# Nanobody Substitutions Against a Bacterial Carboxypeptidase Regulatory-Like Domain

The target is a carboxypeptidase regulatory-like domain-containing protein from Oxalobacteraceae; residues in both chains are numbered sequentially.

Target sequence: MQIPVAGAAPSEVTSGQATYISGGVGSDEAAEMKSMASRYALEVVSVVKTEPREEYTADFRILIRDKTGKTVVDAVSEGPFFLANLPDGSYQVEAIQNDLRKLQRVLIKKGTHQRLVFVWPR

Starting nanobody, the first baseline: QVQLQESGGGLVQAGGSLRLSCAASGNLFNVRETGWYRQAPGKERELVAGITSGGSTNYADSVKGRFTISRDNAKNTVYLQMNSLKPEDTAVYYCAVYLASALNSNQLDIYWGQGTQVTVSS

Modelled complex:
Amino acid sequence: MQIPVAGAAPSEVTSGQATYISGGVGSDEAAEMKSMASRYALEVVSVVKTEPREEYTADFRILIRDKTGKTVVDAVSEGPFFLANLPDGSYQVEAIQNDLRKLQRVLIKKGTHQRLVFVWPR
Amino acid sequence: QVQLQESGGGLVQAGGSLRLSCAASGNLFNVRETGWYRQAPGKERELVAGITSGGSTNYADSVKGRFTISRDNAKNTVYLQMNSLKPEDTAVYYCAVYLASALNSNQLDIYWGQGTQVTVSS
Repeated sequence: MQIPVAGAAPSEVTSGQATYISGGVGSDEAAEMKSMASRYALEVVSVVKTEPREEYTADFRILIRDKTGKTVVDAVSEGPFFLANLPDGSYQVEAIQNDLRKLQRVLIKKGTHQRLVFVWPR
Repeated sequence: QVQLQESGGGLVQAGGSLRLSCAASGNLFNVRETGWYRQAPGKERELVAGITSGGSTNYADSVKGRFTISRDNAKNTVYLQMNSLKPEDTAVYYCAVYLASALNSNQLDIYWGQGTQVTVSS
């Protein structure tokens, strides 16, 4: 019986036609999430506006809706990085942290990579 | 500062209709989208319908064909026409505006109205 090594390789989740993985708490896991990002059509990164620079933040909920309004992803991110593969199409990406809700829109096309950064107030 | 005045909620029997209104006032320069969310007791707030400044609409699957969102730009008012109401439509309905964010030009921040109760009796 082999015990998994903690913090290095978060598990991928499948929800309908979407697959996603999240993580990046700590420098090792963050490096792994960055190295995996190109394998996914969508990369969502969450940061807090602080001085002197932005800092990564976790504990945000992500909701992704397709053009018909159907929720295709509803997850709590396990770290500041959220990576997803989705069918081609237009999507509404909502991020929720504390009582704040923020929205970005994205077009997913095979062979492209989209990076969204959500910026939260301190 | 944006101010939202919701109206049109109430008690209605299943199969009936209601029209919700959301009148917006104040500094509307940064408003990009307006929408309706709802929250039933013990449930999370969910998107019902949205409309962009360009007139594009989106709807939750659960309300398609029954609800119609529309806008009167002269009155800065967004409407939600709710037909064929069901007991499961019972909720507090919130008008929401999506404001261009000062923190990131690609993200929208959500500002909520106070909500209006819709109760559908069987």

Every structure and every binding effect described here was computed, by modelling the interfaces and scoring them, and none was measured.

## Leu103, Glu33 and Ile110

The first mutant carried one substitution, leucine 103 to arginine, in CDR3. In the baseline, the binder's Leu103 nestled against the target's Lys49, Val119, Trp120 and Pro121. The mutant ranked far lower, and the baseline stayed as it was. The model settled on no reliable placement for Arg103, so its contacts can't be read. A likely reason is that a charged side chain suits this largely hydrophobic patch poorly, with Lys49 adding a like charge.

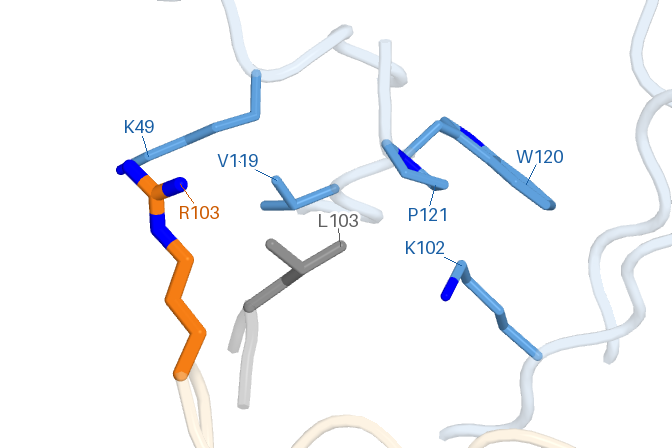
Leucine 103 to arginine, laid onto the baseline's pose, with the old side chain in gray, the new one in orange and the target's Lys49, Lys102, Val119, Trp120 and Pro121 in blue. These views use one predicted model apiece and draw its polar contacts as dashes; only those that persist from model to model count as bonds in the text.

The next mutant combined glutamate 33 to aspartate in CDR1, tyrosine 59 to leucine in CDR2 and tyrosine 98 to threonine in CDR3. Glu33 formed a salt bridge with the target's Arg105, Tyr59 only grazed Gly69, and Tyr98 lay against the target's Leu103. The predicted effect was strongly negative, so none of the three was kept. The new side chains had no trustworthy position. Each is smaller than the one it replaced, which may have cost reach, but the mutant can't show which substitution mattered.

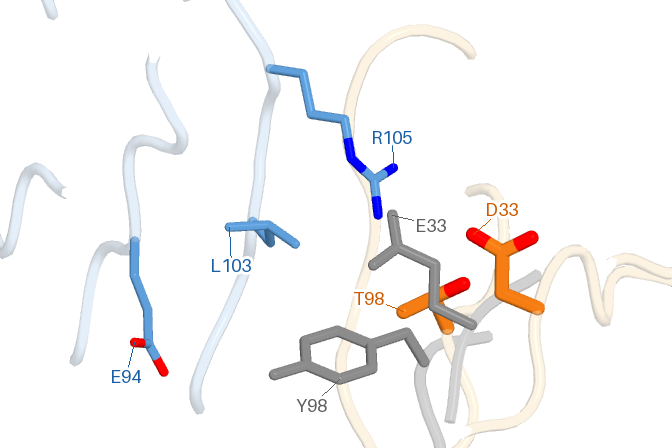
Glutamate 33 to aspartate and tyrosine 98 to threonine, with the target's Glu94, Leu103 and Arg105.

Isoleucine 110 to arginine came alone. Ile110, near the end of CDR3, shared a backbone-to-backbone hydrogen bond with the target's Arg101 and rested its side chain on that same residue. This mutant scored far below the baseline, which was retained. Its interface was not modelled with confidence. Placing a second positive charge beside Arg101 probably introduced repulsion.

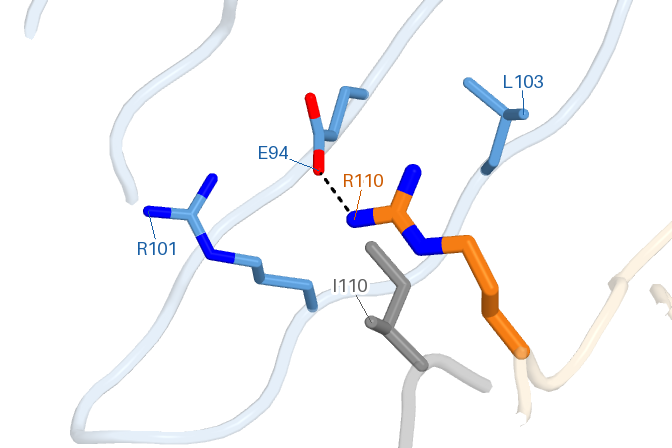
Isoleucine 110 to arginine, with the target's Glu94, Arg101 and Leu103.

## The middle of CDR3 and nearby CDR1

Another mutant joined threonine 34 to serine, tyrosine 98 to phenylalanine and asparagine 106 to valine. Thr34 had no lasting contact with the target, Tyr98 covered the target's Leu103, and Asn106 lightly brushed the target's Leu103 and Gln104. The predicted ranking was essentially unchanged, and the baseline was kept. Phe98 still covered Leu103, and Val106 brushed the same pair, although the binder's Trp112 lost its packing on the target's Arg101. Phenylalanine keeps the aromatic ring of tyrosine, which probably explains why that contact survived.

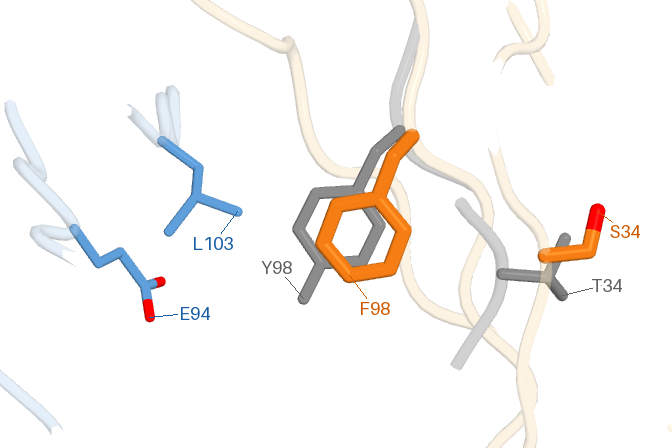
Tyrosine 98 to phenylalanine and threonine 34 to serine, with the target's Glu94 and Leu103.

Glutamate 33 to glutamine was then paired with leucine 108 to phenylalanine. Glu33 held its salt bridge with the target's Arg105, while the binder's Leu108 made a backbone-to-backbone hydrogen bond with the target's Leu103 and packed against it. The pair ranked far below the baseline and was dropped. No dependable pose emerged. Glutamine has no charge with which to keep the salt bridge, a plausible part of the loss, but the share due to Phe108 is unknown.

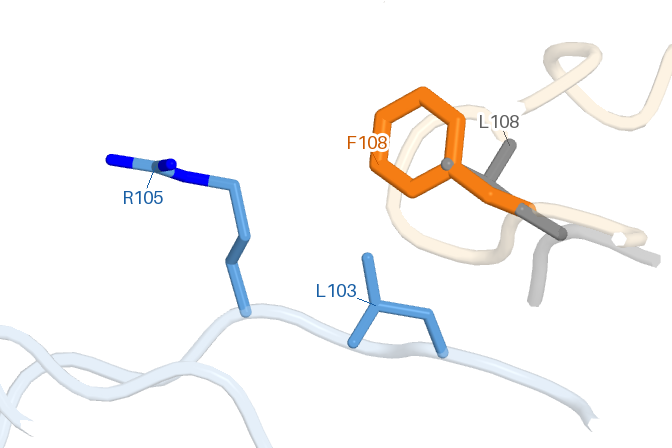
Leucine 108 to phenylalanine, with the target's Leu103 and Arg105.

The following mutant held arginine 32 to lysine, alanine 102 to proline and glutamine 107 to glutamate. Neither Arg32 nor Ala102 steadily touched the target. Gln107 packed on the target's Gln104, and its side chain hydrogen-bonded to the backbone of Val119. The mutant ranked higher, and all three substitutions entered the new baseline. Glu107 kept those contacts and added a salt bridge with the target's Lys102, along with packing on Lys102 and Phe118. The opposite charges offer a likely reason for the predicted gain, though the three changes were not separated.

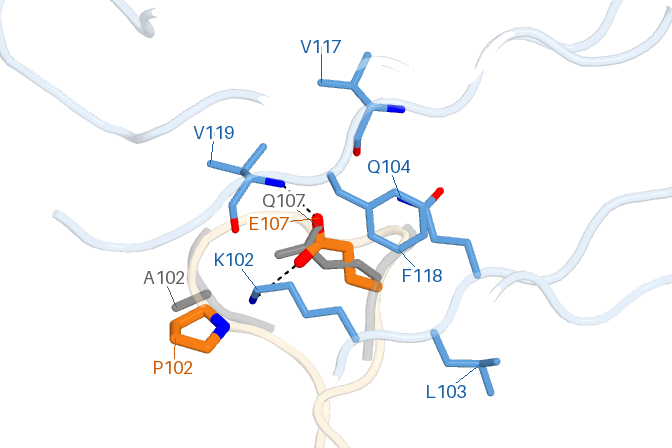
Glutamine 107 to glutamate and alanine 102 to proline, with the target's Lys102, Leu103, Gln104, Val117, Phe118 and Val119.

## The CDR3 stretch from 103 to 110

On this baseline, glutamate 107 to proline was combined with isoleucine 110 to threonine. Glu107 had the contacts just described, and Ile110 now packed on the target's Glu94, Arg101 and Leu103 while keeping its backbone bond to Arg101. The predicted effect was heavily negative, and the baseline did not change. The modelled interface was too uncertain to read. Proline can't supply the negative charge that met Lys102, which may account for some of the drop.

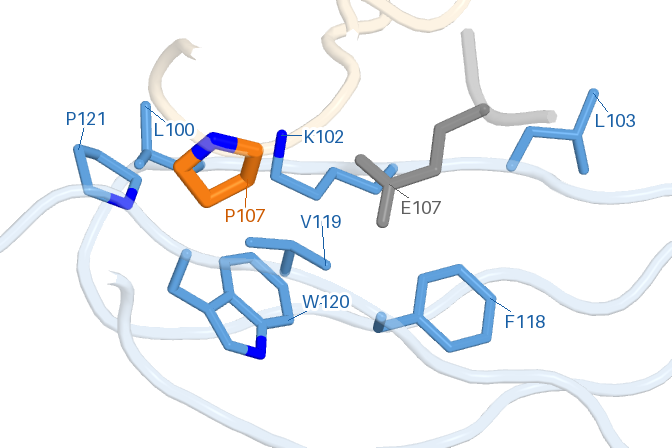
Glutamate 107 to proline, laid onto the baseline's pose, with the target's Leu100, Lys102, Leu103, Phe118, Val119, Trp120 and Pro121.

Leucine 103 to valine tested a milder change at a position seen earlier. In the current baseline the binder's Leu103 packed on the target's Val119, Trp120 and Pro121. Even so, the mutant scored far below the baseline and was not adopted. Val103 made only passing contact with the target's Lys102 and Val119. Valine is hydrophobic too, but smaller, so it probably left the patch by Trp120 and Pro121 poorly filled.

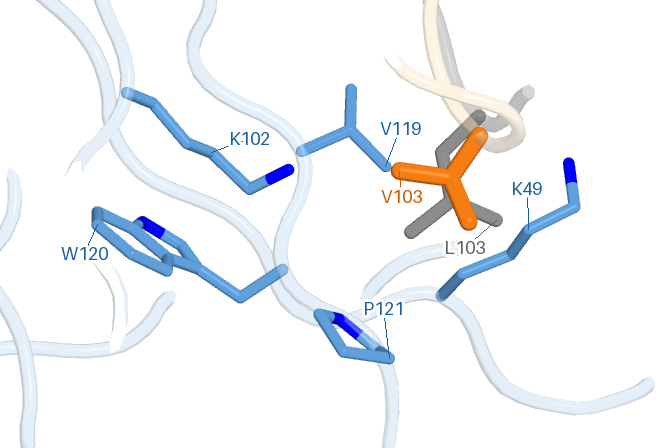
Leucine 103 to valine, with the target's Lys49, Lys102, Val119, Trp120 and Pro121.

The next mutant brought together glutamate 33 to aspartate, asparagine 106 to tyrosine and leucine 108 to valine. Glu33 still bridged to the target's Arg105, Asn106 skimmed the target's Leu103 and Gln104, and the binder's Leu108 joined the target's Leu103 through both backbone and side chain. It was ranked far lower, leaving the baseline in place. No new contacts could be assigned. Aspartate keeps the negative charge but is shorter, so a strained or lost salt bridge is one possibility among several.

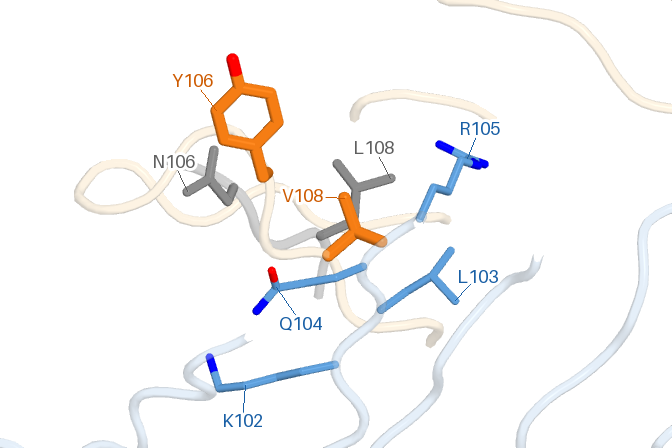
Leucine 108 to valine and asparagine 106 to tyrosine, laid onto the baseline's pose, with the target's Lys102, Leu103, Gln104 and Arg105.

## Position 98 and its CDR3 neighbours

Phenylalanine 29 to aspartate in CDR1 was tried with tyrosine 98 to phenylalanine. Phe29 had no steady contact with the target, and Tyr98 packed on the target's Leu103. This mutant scored above the baseline, and both substitutions were carried forward. Asp29 still touched nothing consistently, and Phe98 kept the packing on Leu103. The contacts therefore don't explain the predicted improvement, nor do they say which change brought it.

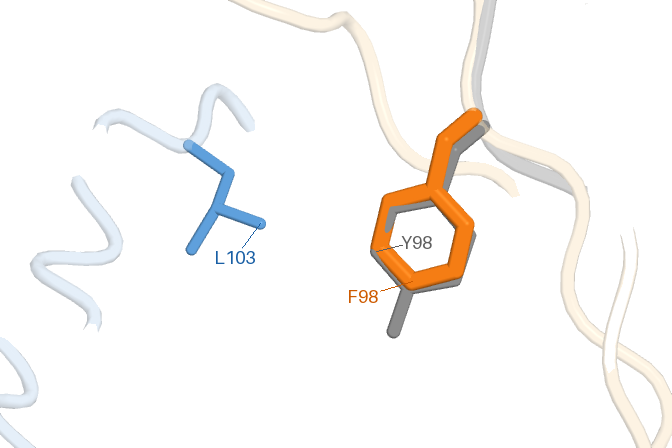
Tyrosine 98 to phenylalanine, with the target's Leu103.

From there, phenylalanine 98 to arginine was joined by serine 101 to glycine and leucine 108 to valine. Phe98 and the binder's Leu108 both packed on the target's Leu103, Leu108 also sharing its backbone bond, while Ser101 hydrogen-bonded to the target's Lys102. The predicted result was far worse, and the baseline held. The replacements could not be placed reliably. Arginine swaps an aromatic ring for a charged chain at a hydrophobic contact, a probable but unisolated contributor.

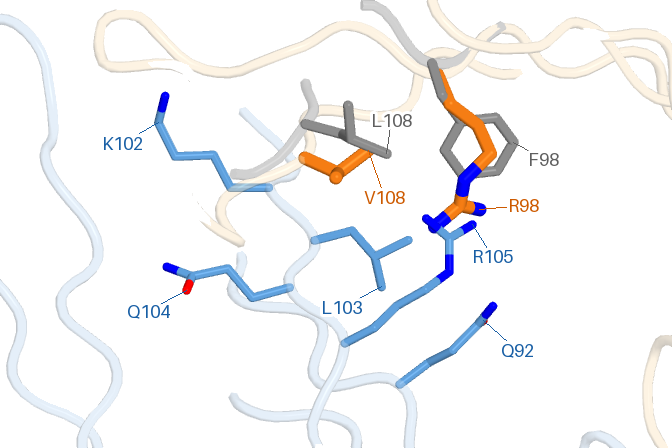
Leucine 108 to valine and phenylalanine 98 to arginine, laid onto the baseline's pose, with the target's Gln92, Lys102, Leu103, Gln104 and Arg105.

Asparagine 104 to threonine and isoleucine 110 to valine made up another mutant. The side chain of Asn104 hydrogen-bonded to the backbone of the target's Val117 and packed on Val119; Ile110 packed on the target's Glu94, Arg101 and Leu103 and held its backbone bond to Arg101. The mutant ranked far below the baseline and was set aside. Thr104 kept no lasting contact, while Val110 retained its backbone bond and its packing on Arg101 only. The smaller valine probably covers less of the target, but the two losses can't be weighed separately.

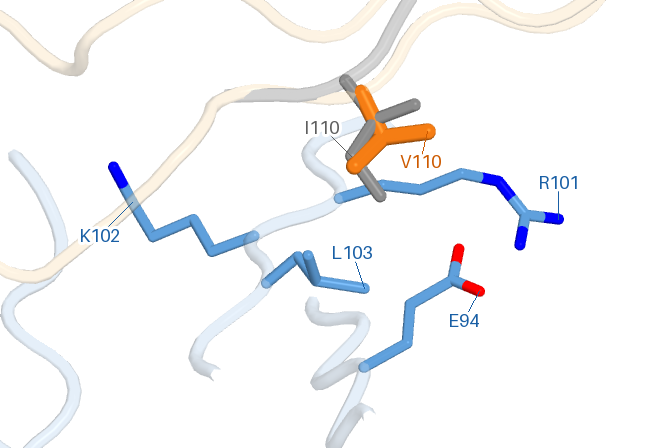
Isoleucine 110 to valine, with the target's Glu94, Arg101, Lys102 and Leu103.

Glutamate 107 to isoleucine isolated a position already changed in company. Glu107 packed on the target's Lys102, Gln104 and Phe118, bridged to Lys102 and hydrogen-bonded to the backbone of Val119. The substitution had a large negative predicted effect and was discarded. The model offered no reliable view of Ile107. Its hydrocarbon side chain can make neither the salt bridge nor the hydrogen bond, which is the likeliest explanation.

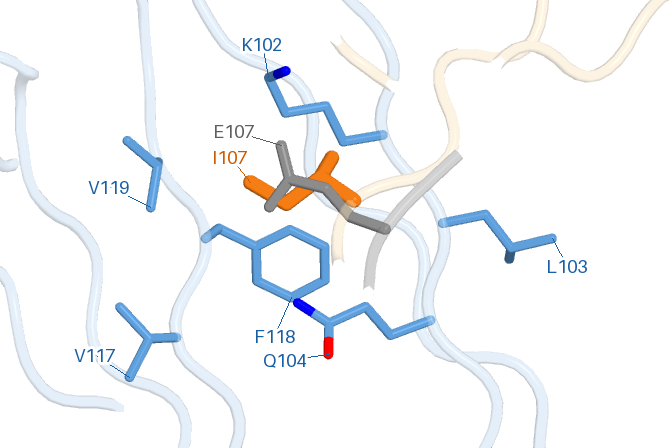
Glutamate 107 to isoleucine, laid onto the baseline's pose, with the target's Lys102, Leu103, Gln104, Val117, Phe118 and Val119.

A further mutant contained asparagine 104 to serine, glutamate 107 to phenylalanine and isoleucine 110 to phenylalanine. All three old residues were in contact: Asn104 with the target's Val117 and Val119, Glu107 with the Lys102 region, and Ile110 with Glu94, Arg101 and Leu103. It scored far below the baseline, which remained. No pose was firm enough to interpret. Phe107 lacks the charge that paired with Lys102, a reasonable partial cause.

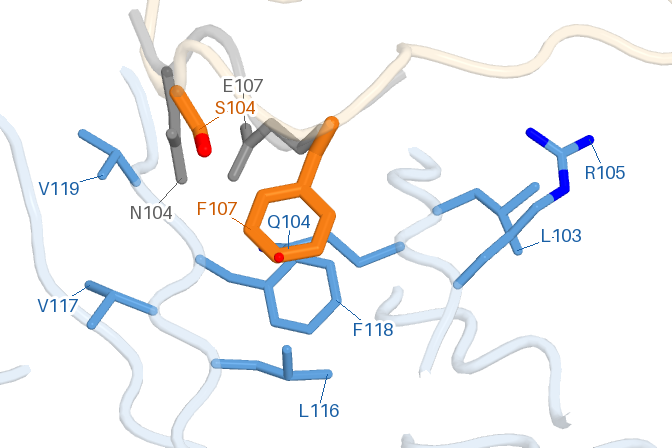
Glutamate 107 to phenylalanine and asparagine 104 to serine, laid onto the baseline's pose, with the target's Leu103, Gln104, Arg105, Leu116, Val117, Phe118 and Val119.

## Leu108, Leu99 and Ser101

Threonine 34 to serine returned, now with leucine 108 to lysine. Thr34 still lacked a steady contact; the binder's Leu108 packed on the target's Leu103 and shared its backbone bond. The mutant ranked lower, a plain drop rather than a collapse, and was not kept. Lys108 preserved the backbone bond but lost the packing, and its positive charge sat close to the target's Arg105. Repulsion between like charges probably contributed.

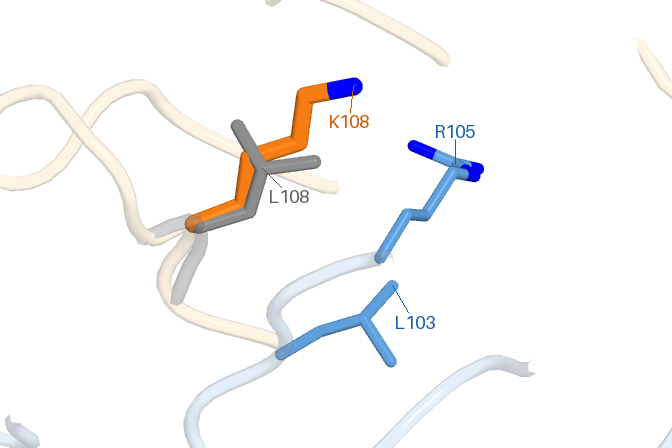
Leucine 108 to lysine, with the target's Leu103 and Arg105.

Serine 101 to tryptophan, asparagine 106 to leucine and glutamate 107 to valine were combined next. Ser101 hydrogen-bonded to the target's Lys102, Asn106 barely met the target's Leu103 and Gln104, and Glu107 had its salt bridge and hydrogen bond. The predicted effect was strongly negative, so the baseline stood. The new arrangement could not be resolved. Valine, like isoleucine, can replace neither polar contact of Glu107, though the other two changes may also have hurt.

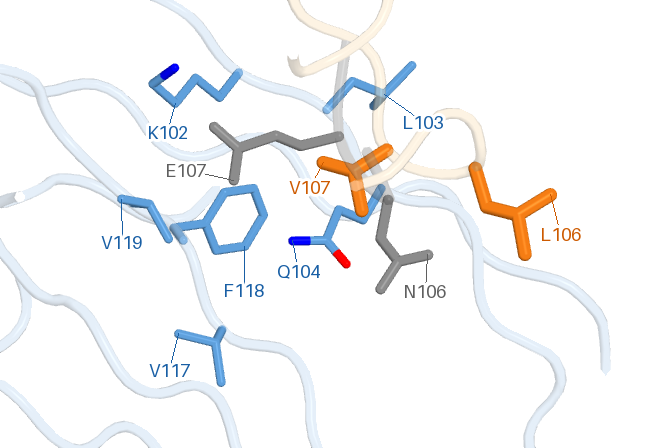
Glutamate 107 to valine and asparagine 106 to leucine, laid onto the baseline's pose, with the target's Lys102, Leu103, Gln104, Val117, Phe118 and Val119.

Leucine 99 to isoleucine, alone, altered a CDR3 residue with no steady target contact. The mutant ranked higher, and Ile99 joined the baseline. It, too, made no steady contact with the target, so the interface gives no reason for the predicted gain.

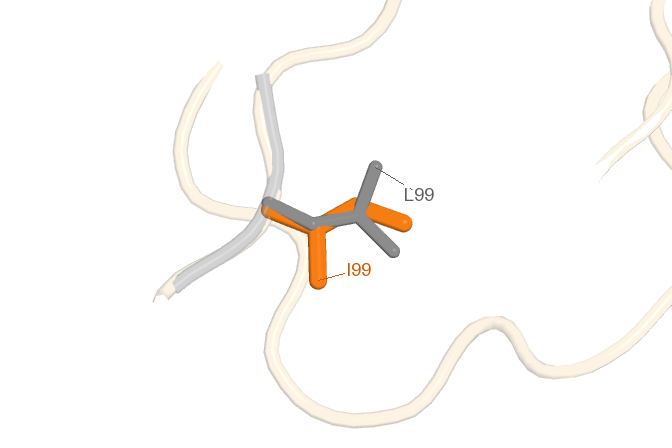
Leucine 99 to isoleucine, with no target residue close enough to be drawn.

Serine 101 to tyrosine was also a single substitution, replacing the small residue that hydrogen-bonded to the target's Lys102. It scored far below the baseline and was rejected. Tyr101 did gain contacts, packing on the target's Lys102 and Val119 and hydrogen-bonding to the backbone of Val119. Meanwhile the binder's Leu103 lost its packing on Val119, Trp120 and Pro121. The bulkier side chain probably came at Leu103's expense.

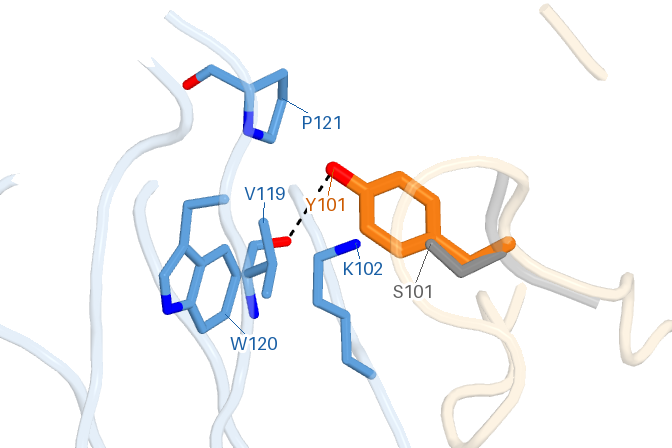
Serine 101 to tyrosine, with the target's Lys102, Val119, Trp120 and Pro121.

The best-ranked design was therefore the baseline containing Asp29, Lys32, Phe98, Ile99, Pro102 and Glu107. It ranked far above the starting nanobody, with moderate confidence in its modelled interface.

Final design: QVQLQESGGGLVQAGGSLRLSCAASGNLDNVKETGWYRQAPGKERELVAGITSGGSTNYADSVKGRFTISRDNAKNTVYLQMNSLKPEDTAVYYCAVFIASPLNSNELDIYWGQGTQVTVSS

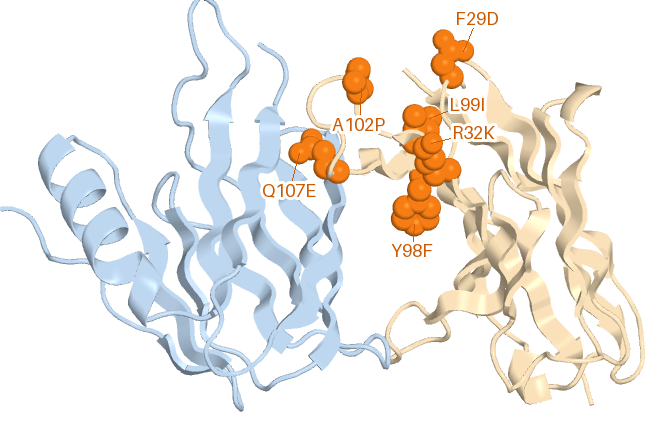
The whole final complex, with the target in pale blue, the binder in pale orange and the side chains that differ from the start as orange spheres.

## What this target wants from a binder

The predictions favor a CDR3 that pairs hydrophobic contacts with well-placed negative charge. The clearest hydrophobic position is 103, where leucine fills a patch formed by the target's Val119, Trp120 and Pro121. Arginine and the smaller valine each failed there alone in the modelling. Position 101 favors a small residue: serine reaches the target's Lys102, whereas tyrosine, tested alone, disturbed Leu103.

Position 107 favors glutamate, which can meet both Lys102 and the backbone of Val119. Isoleucine alone fared far worse, and proline, phenylalanine and valine appeared only in poorly ranked combinations. Glutamine served in the starting design, but its replacement by glutamate came with other changes. Asp109 also bridged to Lys102, though it was never varied.

At position 110, isoleucine is favored. Arginine alone ranked far lower, while the verdicts on threonine, valine and phenylalanine are clouded by accompanying changes. Leucine at 108, asparagine at 104 and glutamate at 33 likewise look worth keeping, but every alternative there was tested in combination. Position 98 appears to want an aromatic ring; both tyrosine and phenylalanine kept the contact with the target's Leu103.

The main thing to avoid is added positive charge facing the target's Arg101, Lys102 and Arg105. The predicted gain from isoleucine 99 is a useful caution: a residue can matter to the ranking without touching the target, and here the contacts don't say why.